Reshaping a nanobody interface on a flavin reductase family protein

The target is a flavin reductase family protein from the Terrabacteria group, and the sequence here may be one domain of it. The binder is a nanobody, a single antibody domain of 121 residues that reaches its target mainly through three loops, CDR1, CDR2 and CDR3. Residues in both chains are numbered sequentially along the sequences shown.

Target sequence: MEKRAIELNRLDLQPFSAFDPDGLLLVVGESVEKANVMTIGWGTFGIMWRKPVVMAMVRPTRYTWEFISEAADFTVNWLSSDKKDALQLCGTASGRDINKFAAAGLHPVQAGKVSSPILEESVLSLECRIIYKDLLRPEQFIDPLLELHYGQKDYHGLFYGEVVAATGTSAFLRKDEKDCTALHAD

Starting nanobody sequence: QVQLVESGGGLVQAGGSLRLSCAASGRISSRADFGWFRQAPGKEREFVAVVSWSSGITDYAHSVKGRFTISRDNAKNTVYLQMNSLKPEDTAVYYCAVVNRGYDDRGEIYWGQGTQVTVSS

Co-folded model of the target and the binder:
């Protein structure tokens, strides 16, 4: 699949199917050689502070916490549906124990605008500069069902990343209105 | 695929005790959390208690703290709710639930059928 730089105003994402059911890969590190990967199944993206933002959620008990809590940036990476084994491995194994890139057949490569690498195997990568972070506070839960996710009291850190670059296949391009004059509008 | 079977509900006098059991079948992740919830007629379902499958750390709704104890027995794949000093306002259908997930937080919530607890005044 050919990938190219995507202008952020042309980026076509599906917010309610991006993280679930398959998950996305969060990559954090100083370089290709000093990076960690994990699967994330929860997050959001949209406009905040007049910036395109991805909010990634990481529990303080994960190995990734040791990377992202002091990081300046991260990347978020989409894989194709035939790579579900890589997503499962990165979501169930700890980087403390194994090299997850090698074990999952993933090749980190230098990103264009951030120090955290992107993945060669990705169909879309977002390069995100961390601009705000917070901790999920249980006293703010209004829906009591949410407590079921936190039996270990390992409430997520929330990491807000400004998207500064996107690289992906044409599947993630919004169709230009002028390029679609021959197509049915309705 | 997780199935939950609840037992131990019934009718009890105010001030009495009951012990609910929730037997789980299927594969339980080490990162799973089990909870008890309840729903009284005409009210929203509310949180009662939660326990971590691996660590045994617990938390409770304010209304039951000090009276109810959640526990688990990993060997029997079972979670319990010991309910003491029962009050008429504890009358509800009690539901066992589990979030059976990996490190990526993806997972499904599975619910038991519920068991009726009725506390007479």
């Amino acid at each position: 699949m050919e990938k190219r730089a995507i202008e952020l105003n042309r980026l076509d994402l599906q917010p309610f199917s991006a993280f679930d059911p398959d998950g996305l890969l969060l990559v954090v590190g100083e370089s290709v050689e000093k990076a960690n990967v994990m699967t994330i199944g929860w997050g959001t993206f949209g406009i905040m502070w007049r910036k395109p933002v991805v909010m990634a959620m990481v529990r303080p008990t994960r190995y990734t916490w040791e990377f992202i809590s002091e990081a300046a940036d991260f990347t978020v990476n989409w894989l194709s549906s035939d790579k579900k084994d890589a997503l499962q491995l990165c979501g169930t194994a700890s980087g403390r124990d194994i090299n997850k890139f090698a074990a999952a057949g993933l090749h980190p490569v230098q990103a264009g605008k951030v120090s955290s690498p992107i993945l060669e195997e990705s169909v879309l990568s977002l390069e995100c500069r961390i601009i705000y972070k917070d901790l999920l506070r249980p006293e703010q839960f209004i829906d009591p069902l949410l407590e079921l996710h936190y039996g270990q009291k390992d409430y997520h850190g929330l990491f807000y990343g400004e998207v500064v670059a996107a690289t992906g296949t044409s599947a993630f391009l919004r169709k230009d209105e002028k390029d679609c004059t021959a197509l049915h509008a309705d | 695929q997780v199935q939950l079977v609840e037992s131990g509900g019934g009718l009890v006098q105010a001030g009495g005790s009951l012990r609910l059991s929730c037997a789980a079948s299927g594969r339980i992740s080490s990162r799973a959390d089990f909870g008890w919830f309840r729903q009284a007629p005409g009210k929203e379902r509310e949180f009662v208690a939660v326990v971590s499958w691996s660590s045994g750390i617990t938390d409770y709704a304010h209304s039951v703290k000090g009276r109810f104890t959640i526990s688990r027995d990993n060997a029997k794949n079972t979670v319990y709710l010991q309910m003491n000093s029962l009050k008429p306002e504890d009358t509800a259908v009690y539901y066992c639930a589990v979030v059976n997930r990996g490190y990526d937080d993806r997972g499904e919530i599975y619910w038991g059928q519920g068991t009726q607890v009725t506390v007479s005044s």

All structures and binding changes described here are computed by a model that judges predicted interfaces; none is measured.

In the starting design, the nanobody sits over a target helix containing Leu145, Leu148 and His149, and over the loop that follows it, from Tyr150 to His156. Binder residues Phe37, Val50, Val99, Ile109 and Trp111 form a greasy patch against the helix's leucines. CDR1 residue Asp33 hydrogen-bonds to the backbone of target Gly151, and Arg31 forms a salt bridge with target Asp154. CDR3 reaches further, towards target residues Asp22, Gly41, Trp42, Arg59 and Gly91. There, binder Asp105 forms a salt bridge with Arg59. Each mutant below is compared with the working design, the best one so far.

Problem: Asp33 lies in CDR1, facing the end of the target helix. What happens with methionine in place of Asp33?
Solution: A large predicted loss follows, and the working design stays as it is. Asp33 hydrogen-bonds through its side chain to the backbone of target Gly151 and packs against that glycine. With methionine the model settles on no reliable placement, so there are no new contacts to read. A likely reason is that methionine's side chain cannot replace the hydrogen bond.

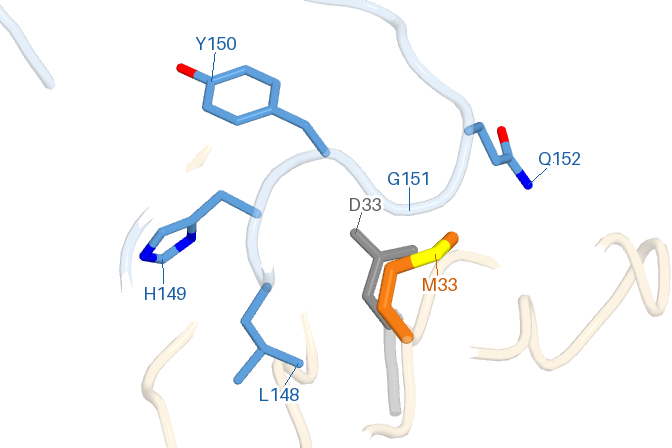
Close-up of methionine (orange) in place of Asp33 (gray), with target residues Leu148, His149, Tyr150, Gly151 and Gln152 in blue. Each close-up shows one of several predicted models, with close polar atoms joined by dashes; the text follows the consensus of the predictions, so the two can differ.

Problem: The same CDR1 position can take a small, rigid residue. What does proline in place of Asp33 do?
Solution: This replacement is predicted to be very harmful, and it is not kept. The contacts at stake are the same: the side-chain hydrogen bond to the backbone of Gly151 and the packing on it. The proline mutant also lacks a dependable modelled pose. Proline's side chain has no hydrogen-bonding group, which plausibly contributes.

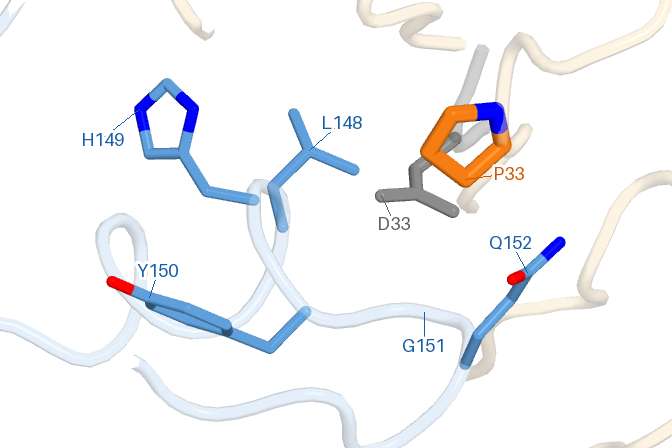
Close-up of proline in place of Asp33, with target residues Leu148, His149, Tyr150, Gly151 and Gln152.

Problem: One mutant carries two replacements: threonine in place of Ser55 in CDR2, and threonine in place of Asp104 in CDR3. How does the pair fare?
Solution: Predicted binding is improved, and both replacements join the working design. Residue 55 makes only slight contact with target Gln152 before and after. Asp104 packs on Thr39 and Gly91 and pairs backbone to backbone with Gly41 and Gly91; Thr104 keeps the Gly41 pairing and packs there instead. Nearby, Tyr103 gives up Arg62 for a hydrogen bond and packing with Asp22. Phe47 loses its packing on Pro144, and Arg31 comes close to Arg62, a like charge. This exchange does not clearly explain the gain, nor does it show how the two replacements share it.

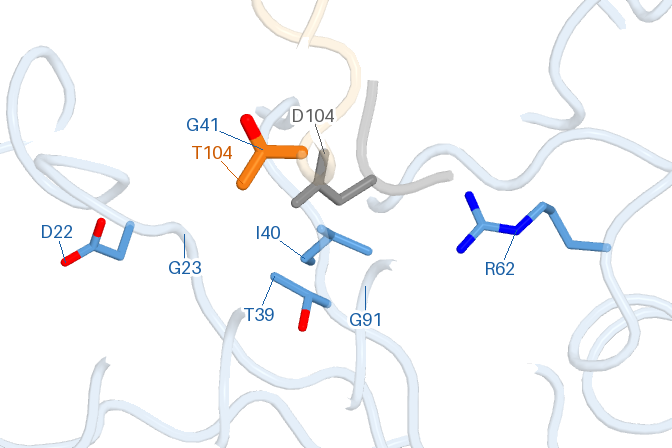
Close-up of threonine in place of Asp104, with target residues Asp22, Gly23, Thr39, Ile40, Gly41, Arg62 and Gly91.

Problem: Two CDR3 positions change together: phenylalanine in place of Ala97 and glutamine in place of Asp105. Does the interface tolerate them?
Solution: The modelled interaction gets much weaker, so neither replacement is carried forward. Ala97 only grazes target Leu148, while Asp105 forms a salt bridge with Arg59 and hydrogen-bonds to Trp42 through its backbone. The mutant has no trustworthy placement. Neutral glutamine cannot form the salt bridge, and phenylalanine is far bulkier than alanine; either could matter, and the pair does not separate them.

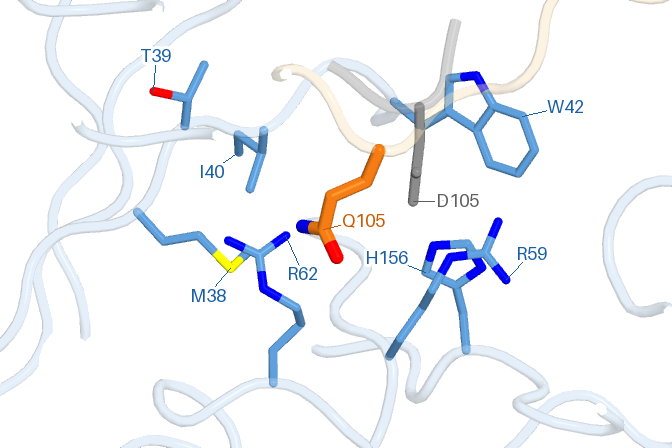
Close-up of glutamine in place of Asp105, with target residues Met38, Thr39, Ile40, Trp42, Arg59, Arg62 and His156.

Problem: Position 105 can also be tested alone. What does tryptophan in place of Asp105 do?
Solution: It is predicted to impair binding severely, and Asp105 remains. The working design has the aspartate's salt bridge with target Arg59 and its backbone hydrogen bond to Trp42; the tryptophan mutant yields no pose clear enough to compare. The loss fits the removal of a negative charge facing a positive one, though tryptophan's size may also contribute.

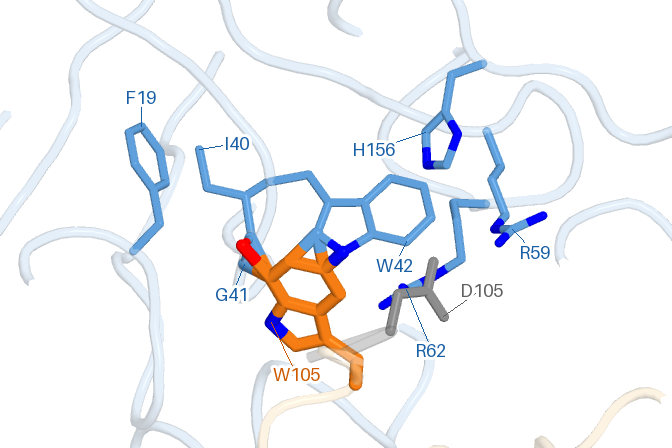
Close-up of tryptophan in place of Asp105, with target residues Phe19, Ile40, Gly41, Trp42, Arg59, Arg62 and His156.

Problem: Val99 sits in CDR3 over the target helix. Is leucine in place of Val99, a slightly larger greasy side chain, a good exchange?
Solution: There is a predicted loss, and valine stays. Leucine packs on the same target residues, Leu148 and His149. The differences lie elsewhere: Tyr103 loses its hydrogen bond and packing with Asp22, and Thr104 loses its backbone pairing with Gly41, while Arg106 gains packing on Asp20. Leucine's extra bulk may disturb the rest of the loop.

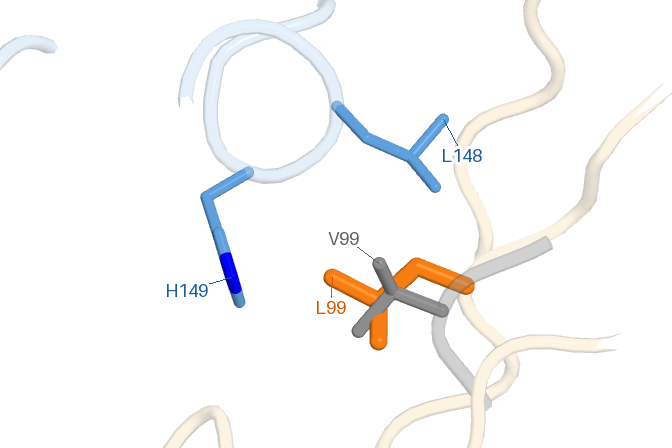
Close-up of leucine in place of Val99, with target residues Leu148 and His149.

Problem: Two charged CDR3 residues become neutral together, with asparagine in place of Arg101 and asparagine in place of Asp105. What is the result?
Solution: Predicted binding is greatly reduced, and both original residues are retained. Arg101 hydrogen-bonds through its side chain to the backbone of His149, although it also lies near the like-charged Arg59. Asp105 forms the salt bridge with Arg59. No convincing pose emerges for the mutant. Loss of that salt bridge is a reasonable suspect, but the two replacements cannot be judged apart.

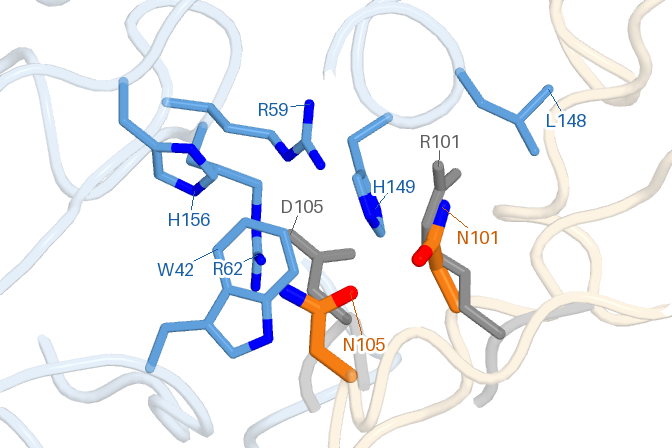
Close-up of asparagine in place of Asp105 and of Arg101, with target residues Trp42, Arg59, Arg62, Leu148, His149 and His156.

Problem: Asp59, at the edge of CDR2, faces the target's Glu147 and Lys153. How does tryptophan in place of Asp59 perform?
Solution: The replacement brings a large predicted loss and is dropped. Asp59 packs on Lys153 but sits close to Glu147, which carries the same charge. Removing that clash of charges does not rescue the mutant, whose placement the model leaves uncertain. Tryptophan is much larger and lacks the negative charge that suits a neighbouring lysine, which may explain the result.

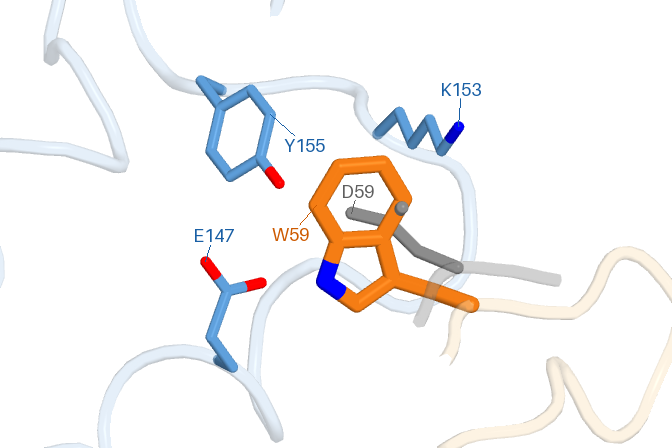
Close-up of tryptophan in place of Asp59, with target residues Glu147, Lys153 and Tyr155.

Problem: Phe34 in CDR1 lies at the margin of the contact with the helix. What does tyrosine in place of Phe34 change?
Solution: The modelled interaction gets weaker, and phenylalanine stays. Phe34 has only a slight contact with target Leu148, and Tyr34 has no lasting one. Ser54 gains a hydrogen bond to Gln152, but Ser52 loses packing on Gln152 and Arg106 loses packing on Gly41. Tyrosine's added polar group may be less at home in this greasy setting.

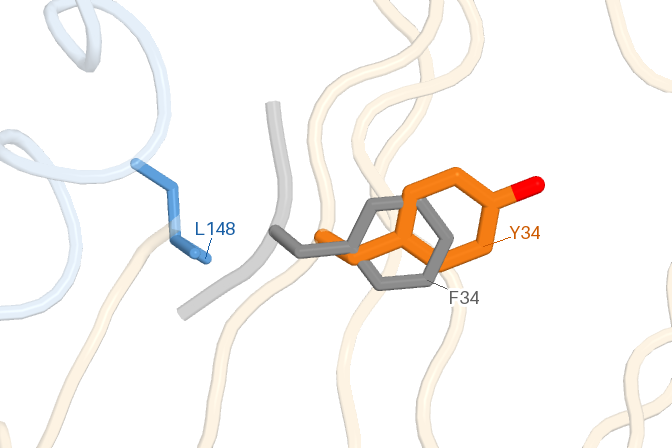
Close-up of tyrosine in place of Phe34, with target residue Leu148.

Problem: Position 99 can carry an aromatic ring. What follows from phenylalanine in place of Val99?
Solution: This is predicted to be strongly harmful, and the working design keeps Val99. The valine packs on target Leu148 and His149; for the phenylalanine mutant, no firm set of contacts is available. Both side chains are greasy, so size is the likelier difficulty.

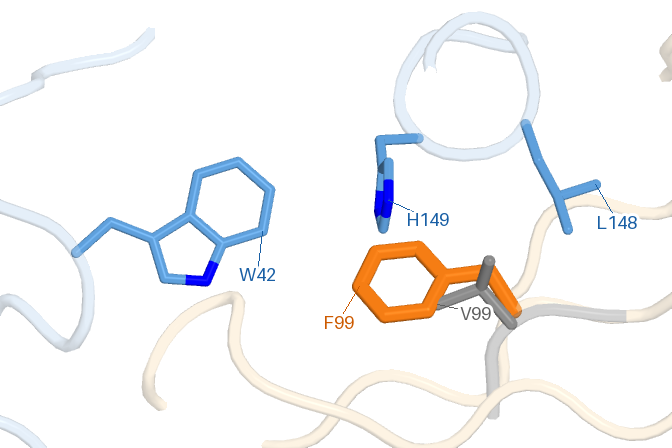
Close-up of phenylalanine in place of Val99, with target residues Trp42, Leu148 and His149.

Problem: Two CDR3 side chains are trimmed at once, with glycine in place of Ala97 and valine in place of Ile109. Does the helix contact hold?
Solution: Not as well: there is a predicted loss, and neither replacement is adopted. Residue 97 still grazes target Leu148, but residue 109 goes from packing on Leu148 to a slight touch. Asp105 gains packing on Arg59 and loses its backbone hydrogen bond to Trp42. Less greasy surface against the helix may account for the loss, with the two contributions unresolved.

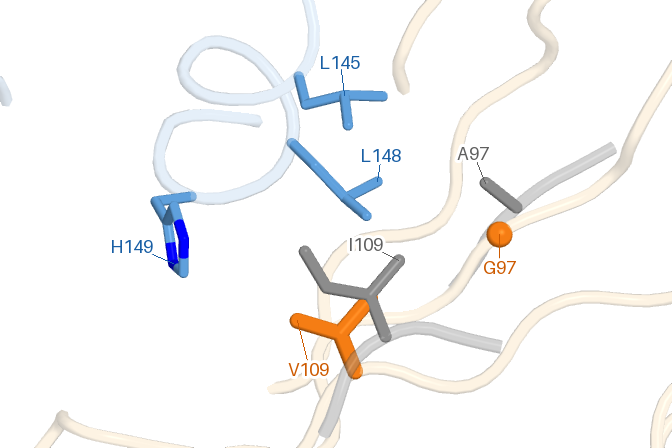
Close-up of valine in place of Ile109 and glycine in place of Ala97, with target residues Leu145, Leu148 and His149.

Problem: Asparagine is close to aspartate in shape but uncharged. What does asparagine in place of Asp33 do?
Solution: It brings a large predicted gain and enters the working design. Asp33 hydrogen-bonds to the backbone of target Gly151; the Asn33 side chain instead bonds to the backbone of Leu148 and His149, and packs on Leu148 and Gly151. Some contacts disappear: Ser52's hydrogen bond to Gln152, Val99's packing on His149 and Arg101's hydrogen bond to the backbone of His149. A neutral side chain that still hydrogen-bonds seems to suit this exposed backbone.

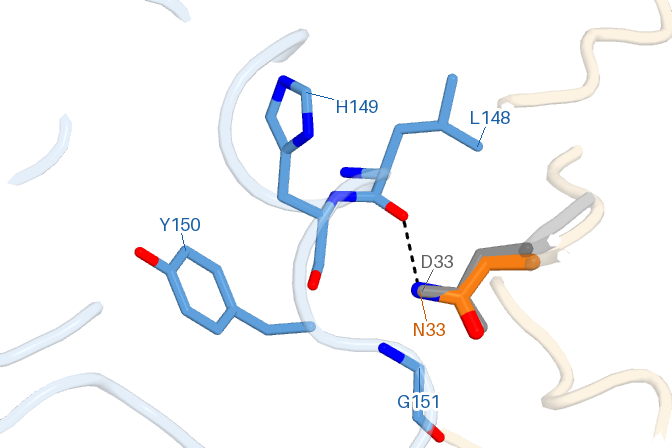
Close-up of asparagine in place of Asp33, with target residues Leu148, His149, Tyr150 and Gly151.

Problem: In the working design, Arg101 in CDR3 lies near a target arginine. Does isoleucine in place of Arg101 help?
Solution: No, predicted binding is reduced, and Arg101 stays. Its one listed contact is an unfavourable-looking closeness to like-charged Arg59; isoleucine removes this and lightly touches His149. The contacts therefore do not explain the loss.

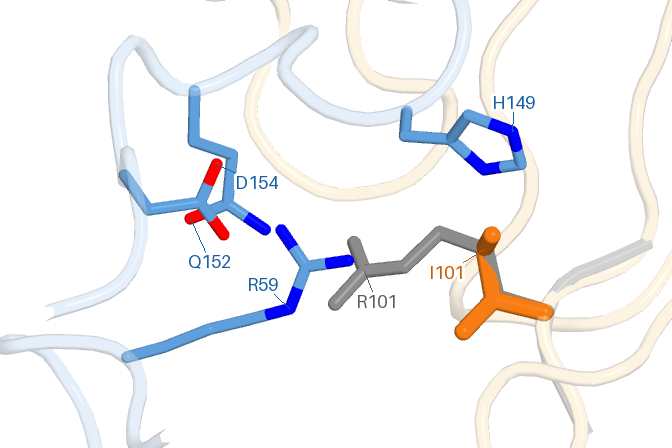
Close-up of isoleucine in place of Arg101, with target residues Arg59, His149, Gln152 and Asp154.

Problem: Position 59 can take a greasy side chain smaller than tryptophan. What is the effect of leucine in place of Asp59?
Solution: Leucine is predicted to be harmful, and Asp59 is kept. The aspartate packs on target Lys153 and hydrogen-bonds to Tyr155, despite its closeness to Glu147. Leucine keeps only the packing. Ser52 regains a hydrogen bond to Gln152 and Thr104 packs on Ile40, while Asn33 loses packing on Gly151. The lost polar contact and negative charge plausibly outweigh the relief near Glu147.

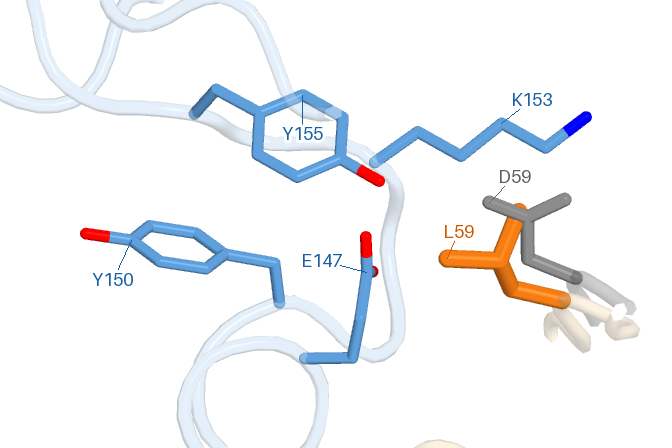
Close-up of leucine in place of Asp59, with target residues Glu147, Tyr150, Lys153 and Tyr155.

Problem: Phe34 can also give way to a greasy residue without a ring. How does leucine in place of Phe34 do?
Solution: A predicted loss results, and Phe34 remains. Both side chains make the same slight contact with target Leu148, so the contacts do not explain the difference. The loss of the flat aromatic ring is one possibility.

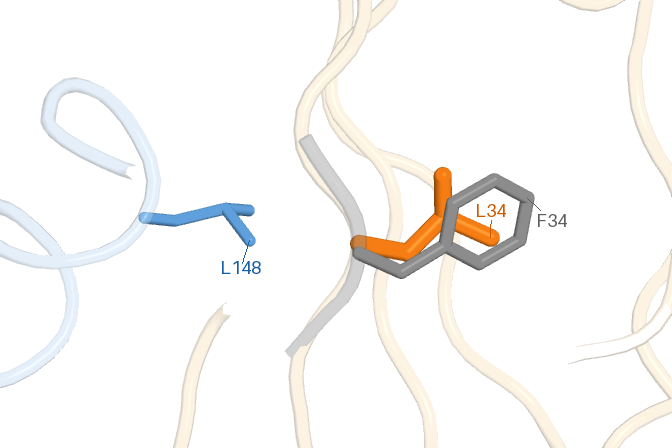
Close-up of leucine in place of Phe34, with target residue Leu148.

Problem: Two CDR3 replacements come together: lysine in place of Val99 and phenylalanine in place of Tyr103. What does the model predict?
Solution: The pair is predicted to impair binding badly, and the working design is unchanged. Val99 packs on target Leu148. Tyr103 hydrogen-bonds to Asp22 and packs on Asp22, Thr39, Leu87, Gln88, Gly91 and Thr92. The mutant's pose is too uncertain to show what survives. A charged lysine against greasy Leu148 is an evident concern, but this mutant alone cannot assign the blame.

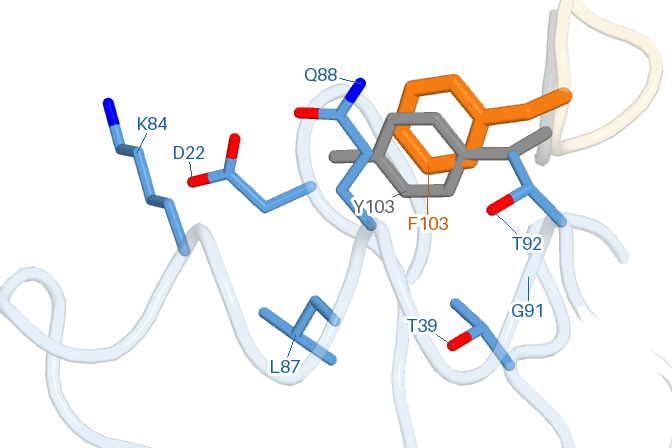
Close-up of phenylalanine in place of Tyr103, with target residues Asp22, Thr39, Lys84, Leu87, Gln88, Gly91 and Thr92.

Problem: Arg106 is a long, charged CDR3 residue near the target's Asp20 and Trp42. What happens with glycine in place of Arg106?
Solution: There is a predicted gain, and glycine joins the working design. This is surprising from the contacts alone. Arg106 forms a salt bridge with Asp20, hydrogen-bonds to the backbone of Phe19 and packs on Gly41 and Trp42; Gly106 merely brushes Trp42. Elsewhere, Ala97 now packs on Leu148, and Tyr103 packs on Lys84 and hydrogen-bonds to the backbone of Asp22 rather than its side chain. Tyr103 loses packing on Thr92, and Asp105 its backbone bond to Trp42. Perhaps the small glycine lets the loop settle better.

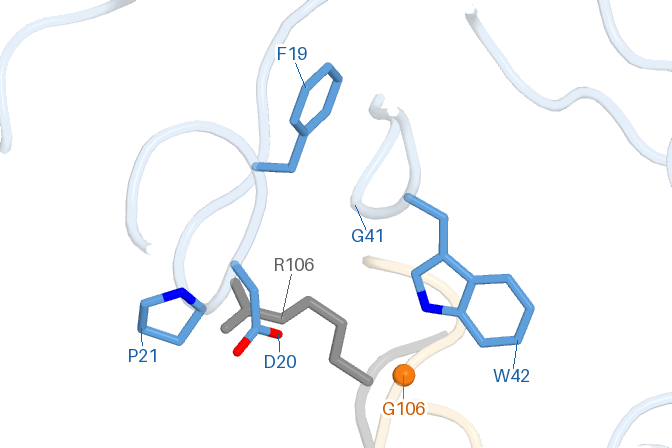
Close-up of glycine in place of Arg106, with target residues Phe19, Asp20, Pro21, Gly41 and Trp42.

Problem: With Gly106 in place, does phenylalanine in place of Tyr103 alone make a difference?
Solution: Predicted binding is essentially unchanged, and the working design keeps Tyr103. Phenylalanine loses the hydrogen bond to the backbone of Asp22 and the packing on Lys84, but still packs on Asp22, Thr39, Leu87, Gln88 and Gly91. Asp105 loses its packing on Arg59. The retained aromatic ring probably does most of the work here.

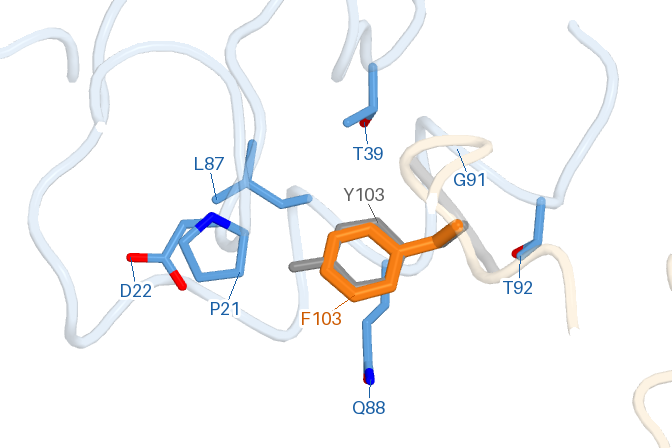
Close-up of phenylalanine in place of Tyr103, with target residues Pro21, Asp22, Thr39, Leu87, Gln88, Gly91 and Thr92.

The overall best is the working design with Asn33, Thr55, Thr104 and Gly106, a large predicted gain over the starting nanobody.

Final nanobody sequence: QVQLVESGGGLVQAGGSLRLSCAASGRISSRANFGWFRQAPGKEREFVAVVSWSTGITDYAHSVKGRFTISRDNAKNTVYLQMNSLKPEDTAVYYCAVVNRGYTDGGEIYWGQGTQVTVSS

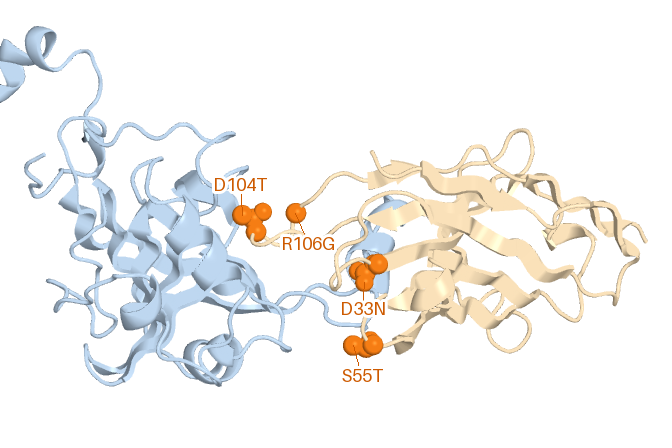
The whole final complex, with the target in pale blue, the binder in pale orange, and the side chains that differ from the start shown as orange spheres.

What does this target want from a binder? Over the helix around Leu148, the predictions favor a snug, greasy surface. Position 99 favors valine: leucine is predicted to be worse and phenylalanine much worse, while lysine does badly in a pair. Position 34 favors phenylalanine over both tyrosine and leucine. Keeping Ala97 and Ile109 also looks prudent, though they were changed only alongside other residues or each other.

Where the helix ends, position 33 favors asparagine, a neutral side chain that hydrogen-bonds to the target's exposed backbone. Aspartate is predicted to be weaker, and methionine and proline far weaker.

Charge matters at particular places. The predictions favor a negative residue at 105, facing target Arg59, and at 59, beside Lys153 and Tyr155. Arg101 is also worth keeping, for reasons the contacts leave open. Position 103 favors an aromatic ring, with tyrosine and phenylalanine about equal in the final setting.

Not every visible contact earns its place: glycine at 106 is favored over an arginine with a salt bridge. Threonines at 55 and 104 are favored as a pair, with their separate shares unknown. The main things to avoid are bulk or charge at 99, loss of the negative charge at 105 or 59, and a side chain at 33 that cannot hydrogen-bond.